# Design review: a minibinder against a Verrucomicrobiota winged helix-turn helix protein

The binder covers an arginine-rich surface on the winged helix-turn helix domain-containing protein from a Verrucomicrobiota bacterium. Part of that surface is helical, with hydrophobic side chains among the positive charges, and the rest consists of strands and loops that offer aromatic rings and polar groups.

Target sequence: MPRIDFASRRANRSLATSALLNLLRRGAPRFFSLAEVVGRWVWIQFECEPALETRRQLAQLGFHWNQTRRAWQHPCGVYRDAGVAFDPRRKFGSYFAADMMLP

Starting design, a 75-residue minibinder: QNLKGMSLEDLEDLVYEIRMEKEEKGFSKKERKKVISLLRKVLEAVSKLEGYSPDDLKNMMLNTISLIKELEAAQ

Predicted structure:
């Protein structure tokens, strides 16, 4: 996809966690295999900066880059939350979607 | 003024569009100056937003500042 469809991106950002994970499982299985559920958000991390096309795919799906967390994050419809100054995985845990074998 | 009333999501979309354009084809010297000016207005708009988590606001500002610095370094 050469350009971002921002209307579609906006709609994707409102998908609840399970709906996003099902979308990834069906249409982007590589992203699904990397998907970490953090609270109601989904994070994807890479060992090195992914190619431009991969970054565009993530952006089109609704992900945004977080420099502090070094992760692509998806809000899953939860935009206004009192954030924390620390990595929430350290206190609240997380899990990888692939480990849980979503139905 | 053209940023008045934009949500964090609207501003994020604008910055992502600019970054994608930069990475795909780049900006001329004149375009770069205009884009930097626009990105500085985005920083001001983000600083005035309410009701968002501090982490999300900080990340938006850092992403925008990073893009400004990249454009400034292009000389």
């Amino acid at each position: 996809m050469p350009r971002i469809d921002f209307a579609s991106r906006r709609a994707n950002r409102s998908l609840a966690t399970s709906a996003l994970l099902n979308l990834l499982r069906r249409g982007a299985p590589r992203f699904f295999s990397l998907a970490e559920v953090v609270g109601r958000w989904v994070w994807i991390q890479f060992e090195c900066e992914p190619a431009l096309e991969t970054r565009r795919q993530l952006a089109q799906l609704g992900f945004h880059w977080n420099q502090t967390r070094r992760a692509w994050q998806h809000p899953c419809g939860v935009y206004r939350d009192a954030g924390v100054a620390f990595d929430p995985r350290r206190k609240f845990g997380s899990y990888f979607a692939a480990d849980m074998m979503l139905p | 003024q053209n940023l008045k009333g934009m949500s964090l999501e609207d501003l994020e979309d604008l910055v992502y569009e600019i970054r994608m354009e930069k990475e795909e084809k780049g900006f001329s010297k004149k375009e770069r100056k205009k884009v930097i000016s626009l990105l500085r207005k985005v920083l001001e708009a983000v600083s005035k937003l309410e009701g968002y988590s501090p982490d999300d606001l900080k990340n938006m500002m850092l992403n925008t500042i990073s893009l400004i610095k990249e454009l400034e370094a292009a000389q």

The structures and effects on binding described here are computed estimates, and none has been measured. Each candidate adds a mutation to the running best binder and is compared with it.

## Helix 3 beside the target's strand and loop

The first candidate changes aspartate 55 to tyrosine, and predicted affinity decreases relative to the starting design. Asp55, in the binder's helix 3, forms a hydrogen bond with target Asn66 and a salt bridge with target Arg69. The variant cannot be placed reliably on the target, so its contacts are unknown, but a neutral ring cannot supply that salt bridge.

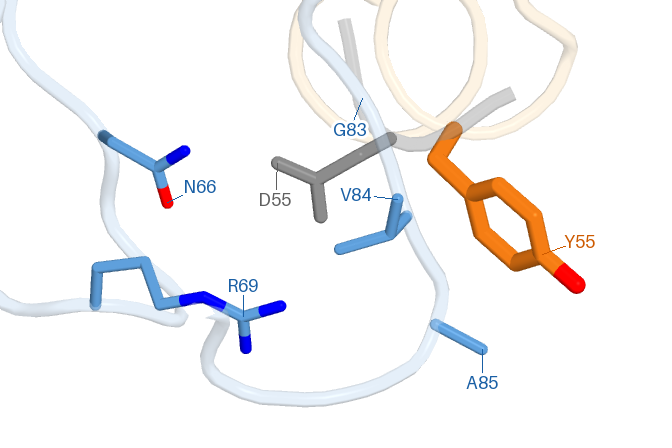
Aspartate 55 to tyrosine, with the old side chain in gray, the new one in orange and target residues, including Asn66 and Arg69, in blue. These views use one predicted model apiece and draw its polar contacts as dashes; a bond that most other predictions lack is treated as absent in the text.

My read on aspartate 55 to asparagine is a probable loss in predicted affinity. This complex is also uncertain. Asparagine keeps aspartate's size and can still form hydrogen bonds, which suggests that both substitutions suffer from the missing charge. Asp55 stays.

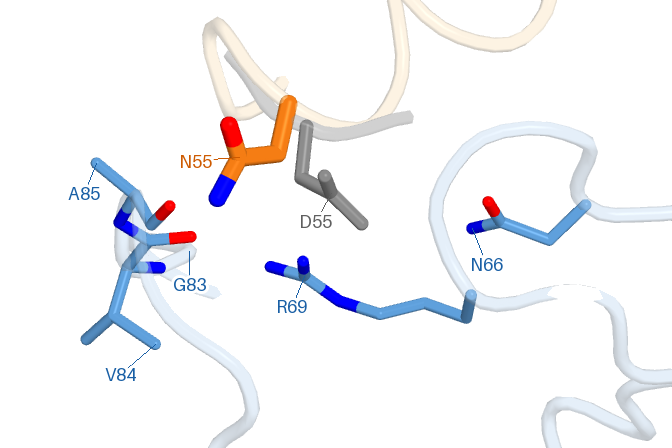
Aspartate 55 to asparagine, overlaid on the earlier design's pose near target Asn66 and Arg69.

## The middle of helix 1

The binder with tyrosine 16 to valine is predicted to be a far stronger hit than the running best. Tyr16 only grazes target Phe6 and Trp72, whereas valine settles against Phe6. A compact hydrophobic side chain probably lets helix 1 sit more comfortably on the target. Although binder Asp55 loses its hydrogen bond to target Asn66, this candidate becomes the running best and Val16 is carried forward.

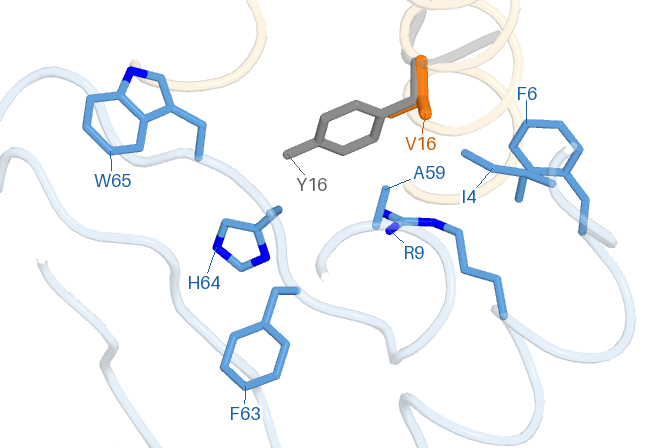
Tyrosine 16 to valine, among target residues including Ile4, Phe6, Arg9 and Ala59.

## The loop before helix 3

The binder bearing serine 53 to aspartate is expected to stick about as well as the running best. Ser53 rests against target Ala82, while aspartate contacts the neighboring Gly83 and forms a hydrogen bond with its backbone. This looks like an even trade along the target's loop, and the mutation is not kept.

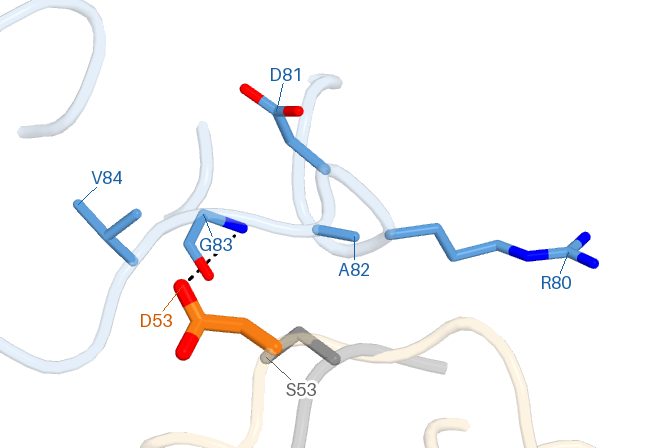
Serine 53 to aspartate, beside the target loop from Arg80 to Val84.

## The contact faces of helices 1 and 3

Following methionine 20 to lysine, predicted affinity falls sharply from that of the running best. Met20, in helix 1, lies against target Ile4 and Arg56. No dependable arrangement emerges for the variant, but a positive charge plausibly suits neither the hydrophobic isoleucine nor the like-charged arginine.

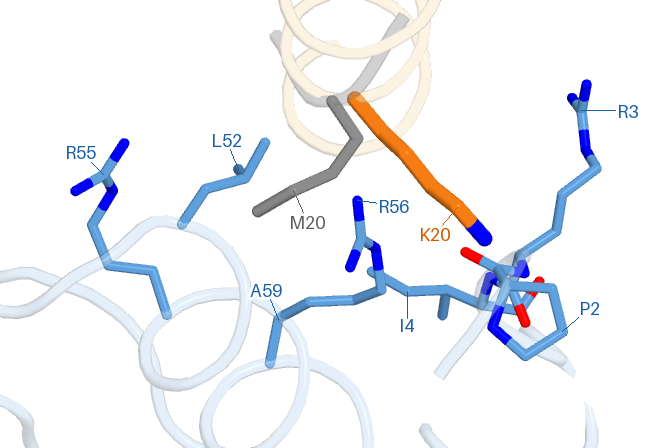
Methionine 20 to lysine, superimposed on the earlier design's pose with target Ile4, Leu52, Arg55 and Arg56.

For asparagine 59 to histidine, I read the prediction as a large loss in affinity. Asn59, in helix 3, forms hydrogen bonds with the backbone of target Trp65 and Gln67 and leans on Asn66. The variant's binding position is unresolved. The larger, rigid ring probably cannot reproduce the geometry with which the amide meets that backbone.

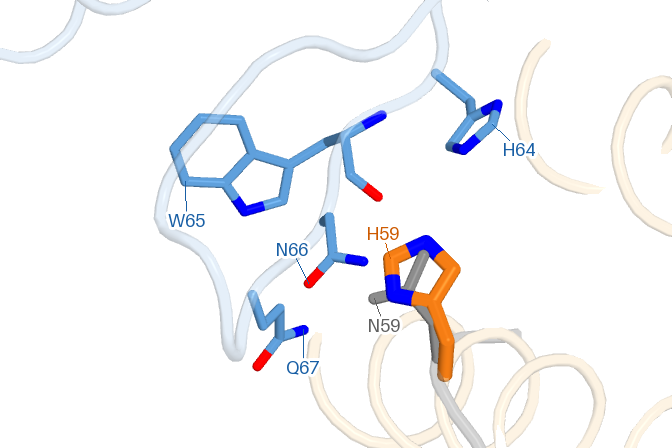
Asparagine 59 to histidine, placed on the earlier design's pose alongside target His64 through Gln67.

With glutamate 23 to glutamine, the binder is modelled as a much weaker hit than the running best. Both side chains reach from helix 1 to touch target Leu52, but only glutamate makes a salt bridge with target Arg55. Their shapes are nearly identical, so charge is the likely difference.

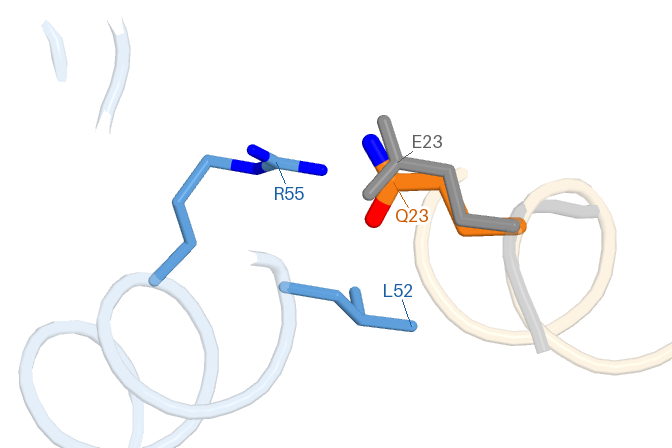
Glutamate 23 to glutamine, next to target Leu52 and Arg55.

The candidate bearing valine 16 to tryptophan is predicted to stick far worse than the running best. Tryptophan keeps the contact with target Phe6 and extends to Arg55, Ala59 and Trp72, while binder Glu24 gains a salt bridge to target Arg3. These added contacts do not explain the loss. Taken with the original tyrosine, the result suggests that a bulky ring here disturbs the seating of the helix.

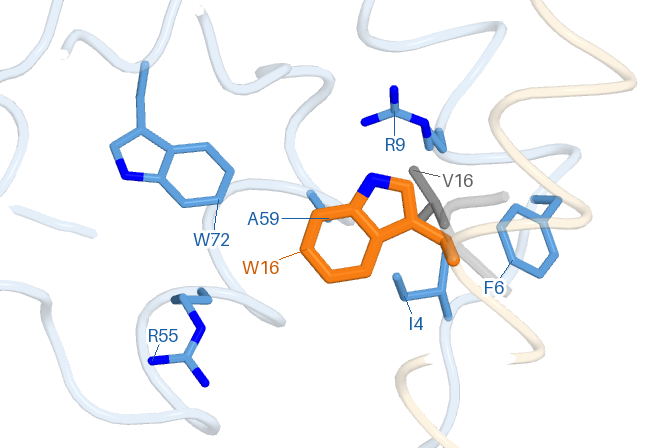
Valine 16 to tryptophan, with target residues including Phe6, Arg55, Ala59 and Trp72.

After glutamate 12 to glutamine, computed affinity drops steeply against the running best. Glu12, in helix 1, forms salt bridges with target Arg9 and Arg13. Glutamine instead makes hydrogen bonds to target Arg13 and His64 and rests on His64, and binder Asp55 regains its hydrogen bond to target Asn66. Neutral hydrogen bonds appear to be a poor substitute for a carboxylate beside clustered arginines.

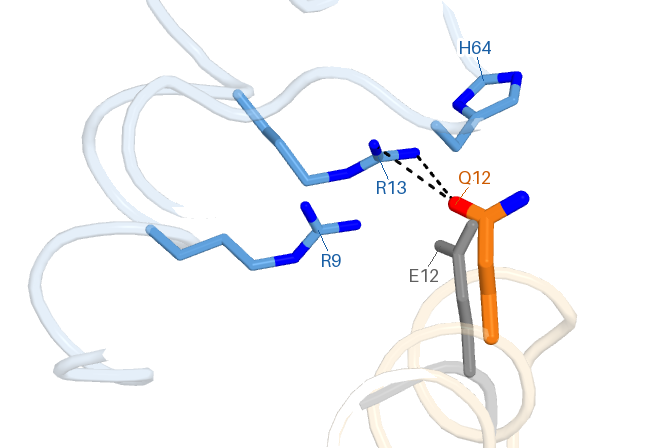
Glutamate 12 to glutamine, facing target Arg9, Arg13 and His64.

My read on asparagine 63 to glutamine is a large loss in predicted affinity. Asn63, in helix 3, forms hydrogen bonds with target Gln67 and the backbone of Trp65. Glutamine keeps the backbone bond and presses against Trp65, but it gives up Gln67, as does the backbone of binder Leu62. The extra methylene seems to push this polar network out of alignment.

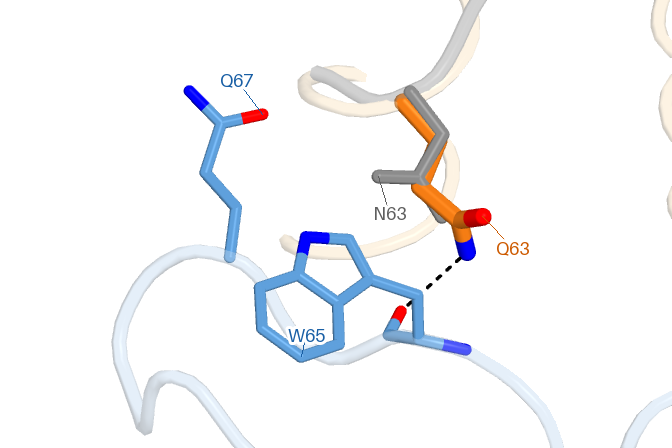
Asparagine 63 to glutamine, beside target Trp65 and Gln67.

## The C-terminal end of helix 1

The binder with glutamate 24 to aspartate is a weaker predicted hit than the running best. Glu24 forms a salt bridge with target Arg56, whereas aspartate only brushes Arg56 and Leu52. The charge is unchanged, so the shorter reach is the likely cause.

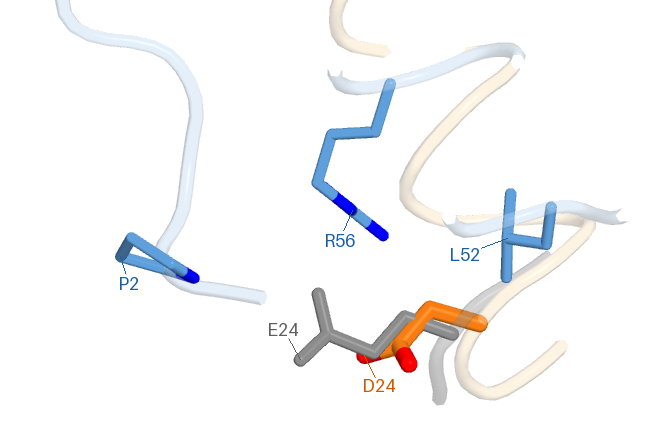
Glutamate 24 to aspartate, near target Pro2, Leu52 and Arg56.

The candidate bearing methionine 20 to phenylalanine is expected to stick better than the running best. The ring preserves methionine's contacts with target Ile4 and Arg56 and adds Leu52, Arg55 and Ala59. It probably fills this patch more completely, since the aliphatic stems of arginines can serve as hydrophobic surface too. Phe20 joins Val16 in the new running best.

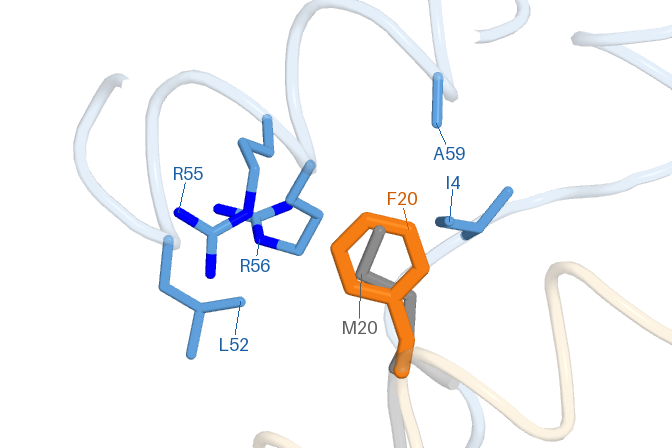
Methionine 20 to phenylalanine, among target Ile4, Leu52, Arg55, Arg56 and Ala59.

Following phenylalanine 20 to glutamate, modelled affinity decreases greatly from that new reference. Glutamate touches target Ile4 and Arg56 and makes a salt bridge with the latter, but gives up the ring's other contacts. The salt bridges from binder Glu9 to target Arg13 and from binder Glu23 to target Arg55 also disappear, while binder Ser53 picks up contact with target Gly83. With either charge faring badly, position 20 appears to need nonpolar bulk despite the nearby arginines. Phe20 stays.

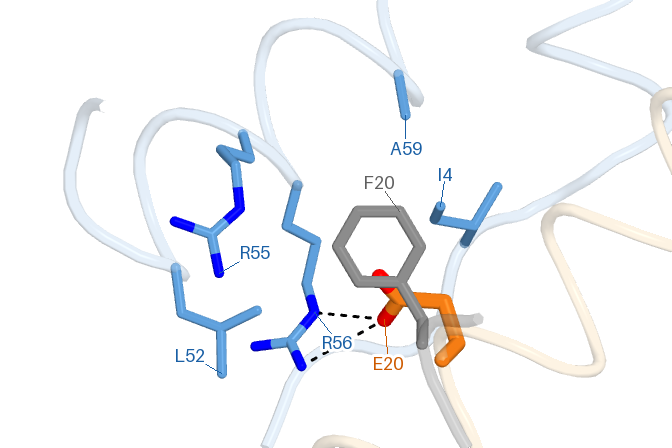
Phenylalanine 20 to glutamate, with target Ile4, Leu52, Arg55, Arg56 and Ala59.

## The binder's loop at the interface edge

For glutamate 50 to lysine, I read the prediction as no real difference in affinity. Neither side chain has a persistent contact with the target, which probably explains why this loop position tolerates a charge reversal. The running best keeps Glu50.

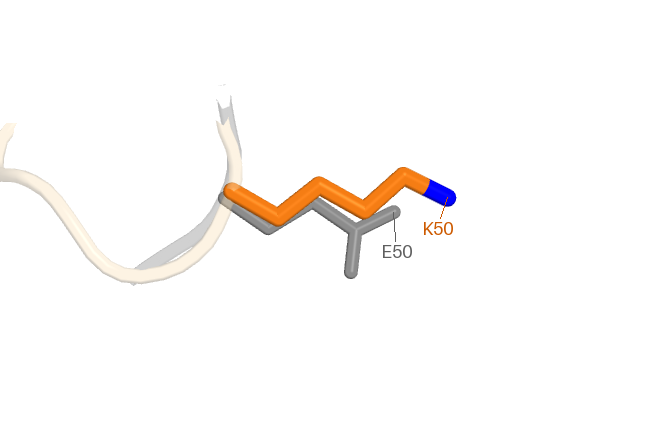
Glutamate 50 to lysine, with no target residue near enough to be drawn.

With tyrosine 52 to glutamate, the binder is predicted to be a comparable hit to the running best. Tyr52 only skims target Arg80 in this design, and glutamate finds no lasting partner. Elsewhere, binder Glu9 trades its backbone hydrogen bond to target Arg10 for a salt bridge, and binder Glu12 and Ser53 lose their packing against target His64 and Ala82, respectively. These shifts seem to be minor or to cancel, and the mutation is not kept.

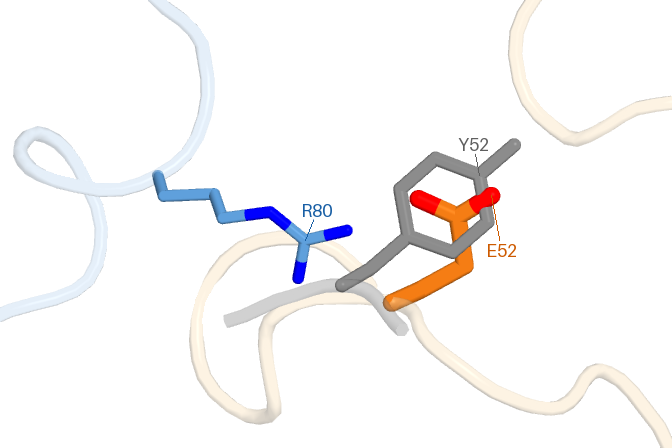
Tyrosine 52 to glutamate, near target Arg80.

## Helix 3 along the target's backbone

The binder bearing asparagine 59 to leucine is expected to stick far worse than the running best. Leucine lies against target His64 and Asn66, but its side chain cannot make the hydrogen bonds to the backbone of Trp65 and Gln67. Binder Glu9 and Asp55 also lose their respective salt bridges to target Arg13 and Arg69, and binder Glu12 no longer rests on target His64. Together with the histidine result, this points to a need for the small amide itself.

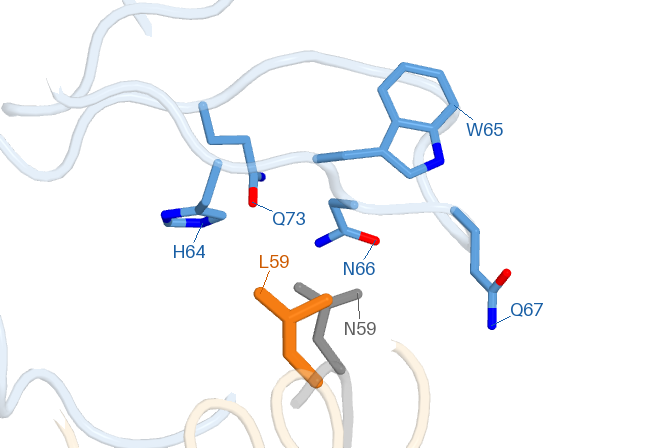
Asparagine 59 to leucine, alongside target His64 through Gln67 and Gln73.

## Helix 1 opposite target Leu52 and Arg55

After glutamate 23 to aspartate, predicted affinity is maintained at about the level of the running best. Aspartate keeps both the contact with target Leu52 and the salt bridge to target Arg55. Set beside the earlier glutamine result, this suggests that charge matters more than length here. Glu23 stays.

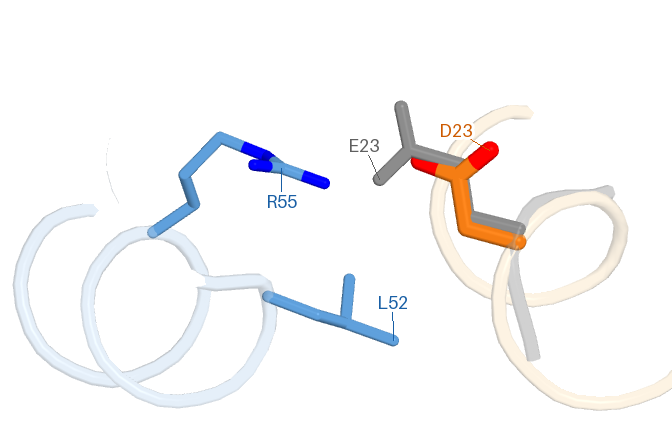
Glutamate 23 to aspartate, next to target Leu52 and Arg55.

## The whole interface

The best design overall carries tyrosine 16 to valine and methionine 20 to phenylalanine. It is predicted to bind far better than the starting design, and its interface is modelled with confidence.

Final design: QNLKGMSLEDLEDLVVEIRFEKEEKGFSKKERKKVISLLRKVLEAVSKLEGYSPDDLKNMMLNTISLIKELEAAQ

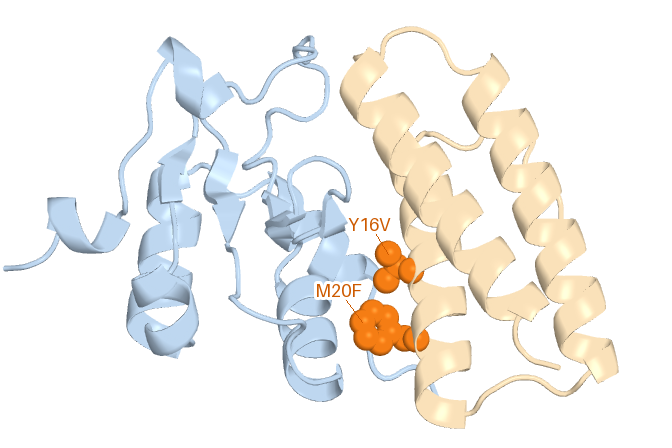
The final complex, with the target in pale blue, the binder in pale orange and the mutated side chains, Val16 and Phe20, as orange spheres.

On helix 1, the predictions favor hydrophobic side chains sized to their sites: a compact one at position 16 against target Phe6, and an aromatic ring at position 20 in the patch around target Ile4, Leu52 and Ala59. Around these they favor acids, with Glu12 facing target Arg9 and Arg13, either glutamate or aspartate at 23 facing target Arg55, and the longer glutamate at 24, which pairs with target Arg3 in the final design. Binder Glu9, Asp10 and Asp13 also form salt bridges with target arginines, though no candidate tests them.

On helix 3, the predictions favor a negative charge at position 55 for target Arg69, and asparagines at 59 and 63 to form hydrogen bonds with the target's backbone. Binder loop positions 50, 52 and 53 appear tolerant, on the evidence of one substitution each. The changes they argue against are large aromatics at 16, either charge at 20, neutralizing 12, 23 or 55, shortening 24, and replacing the asparagine at 59 or 63.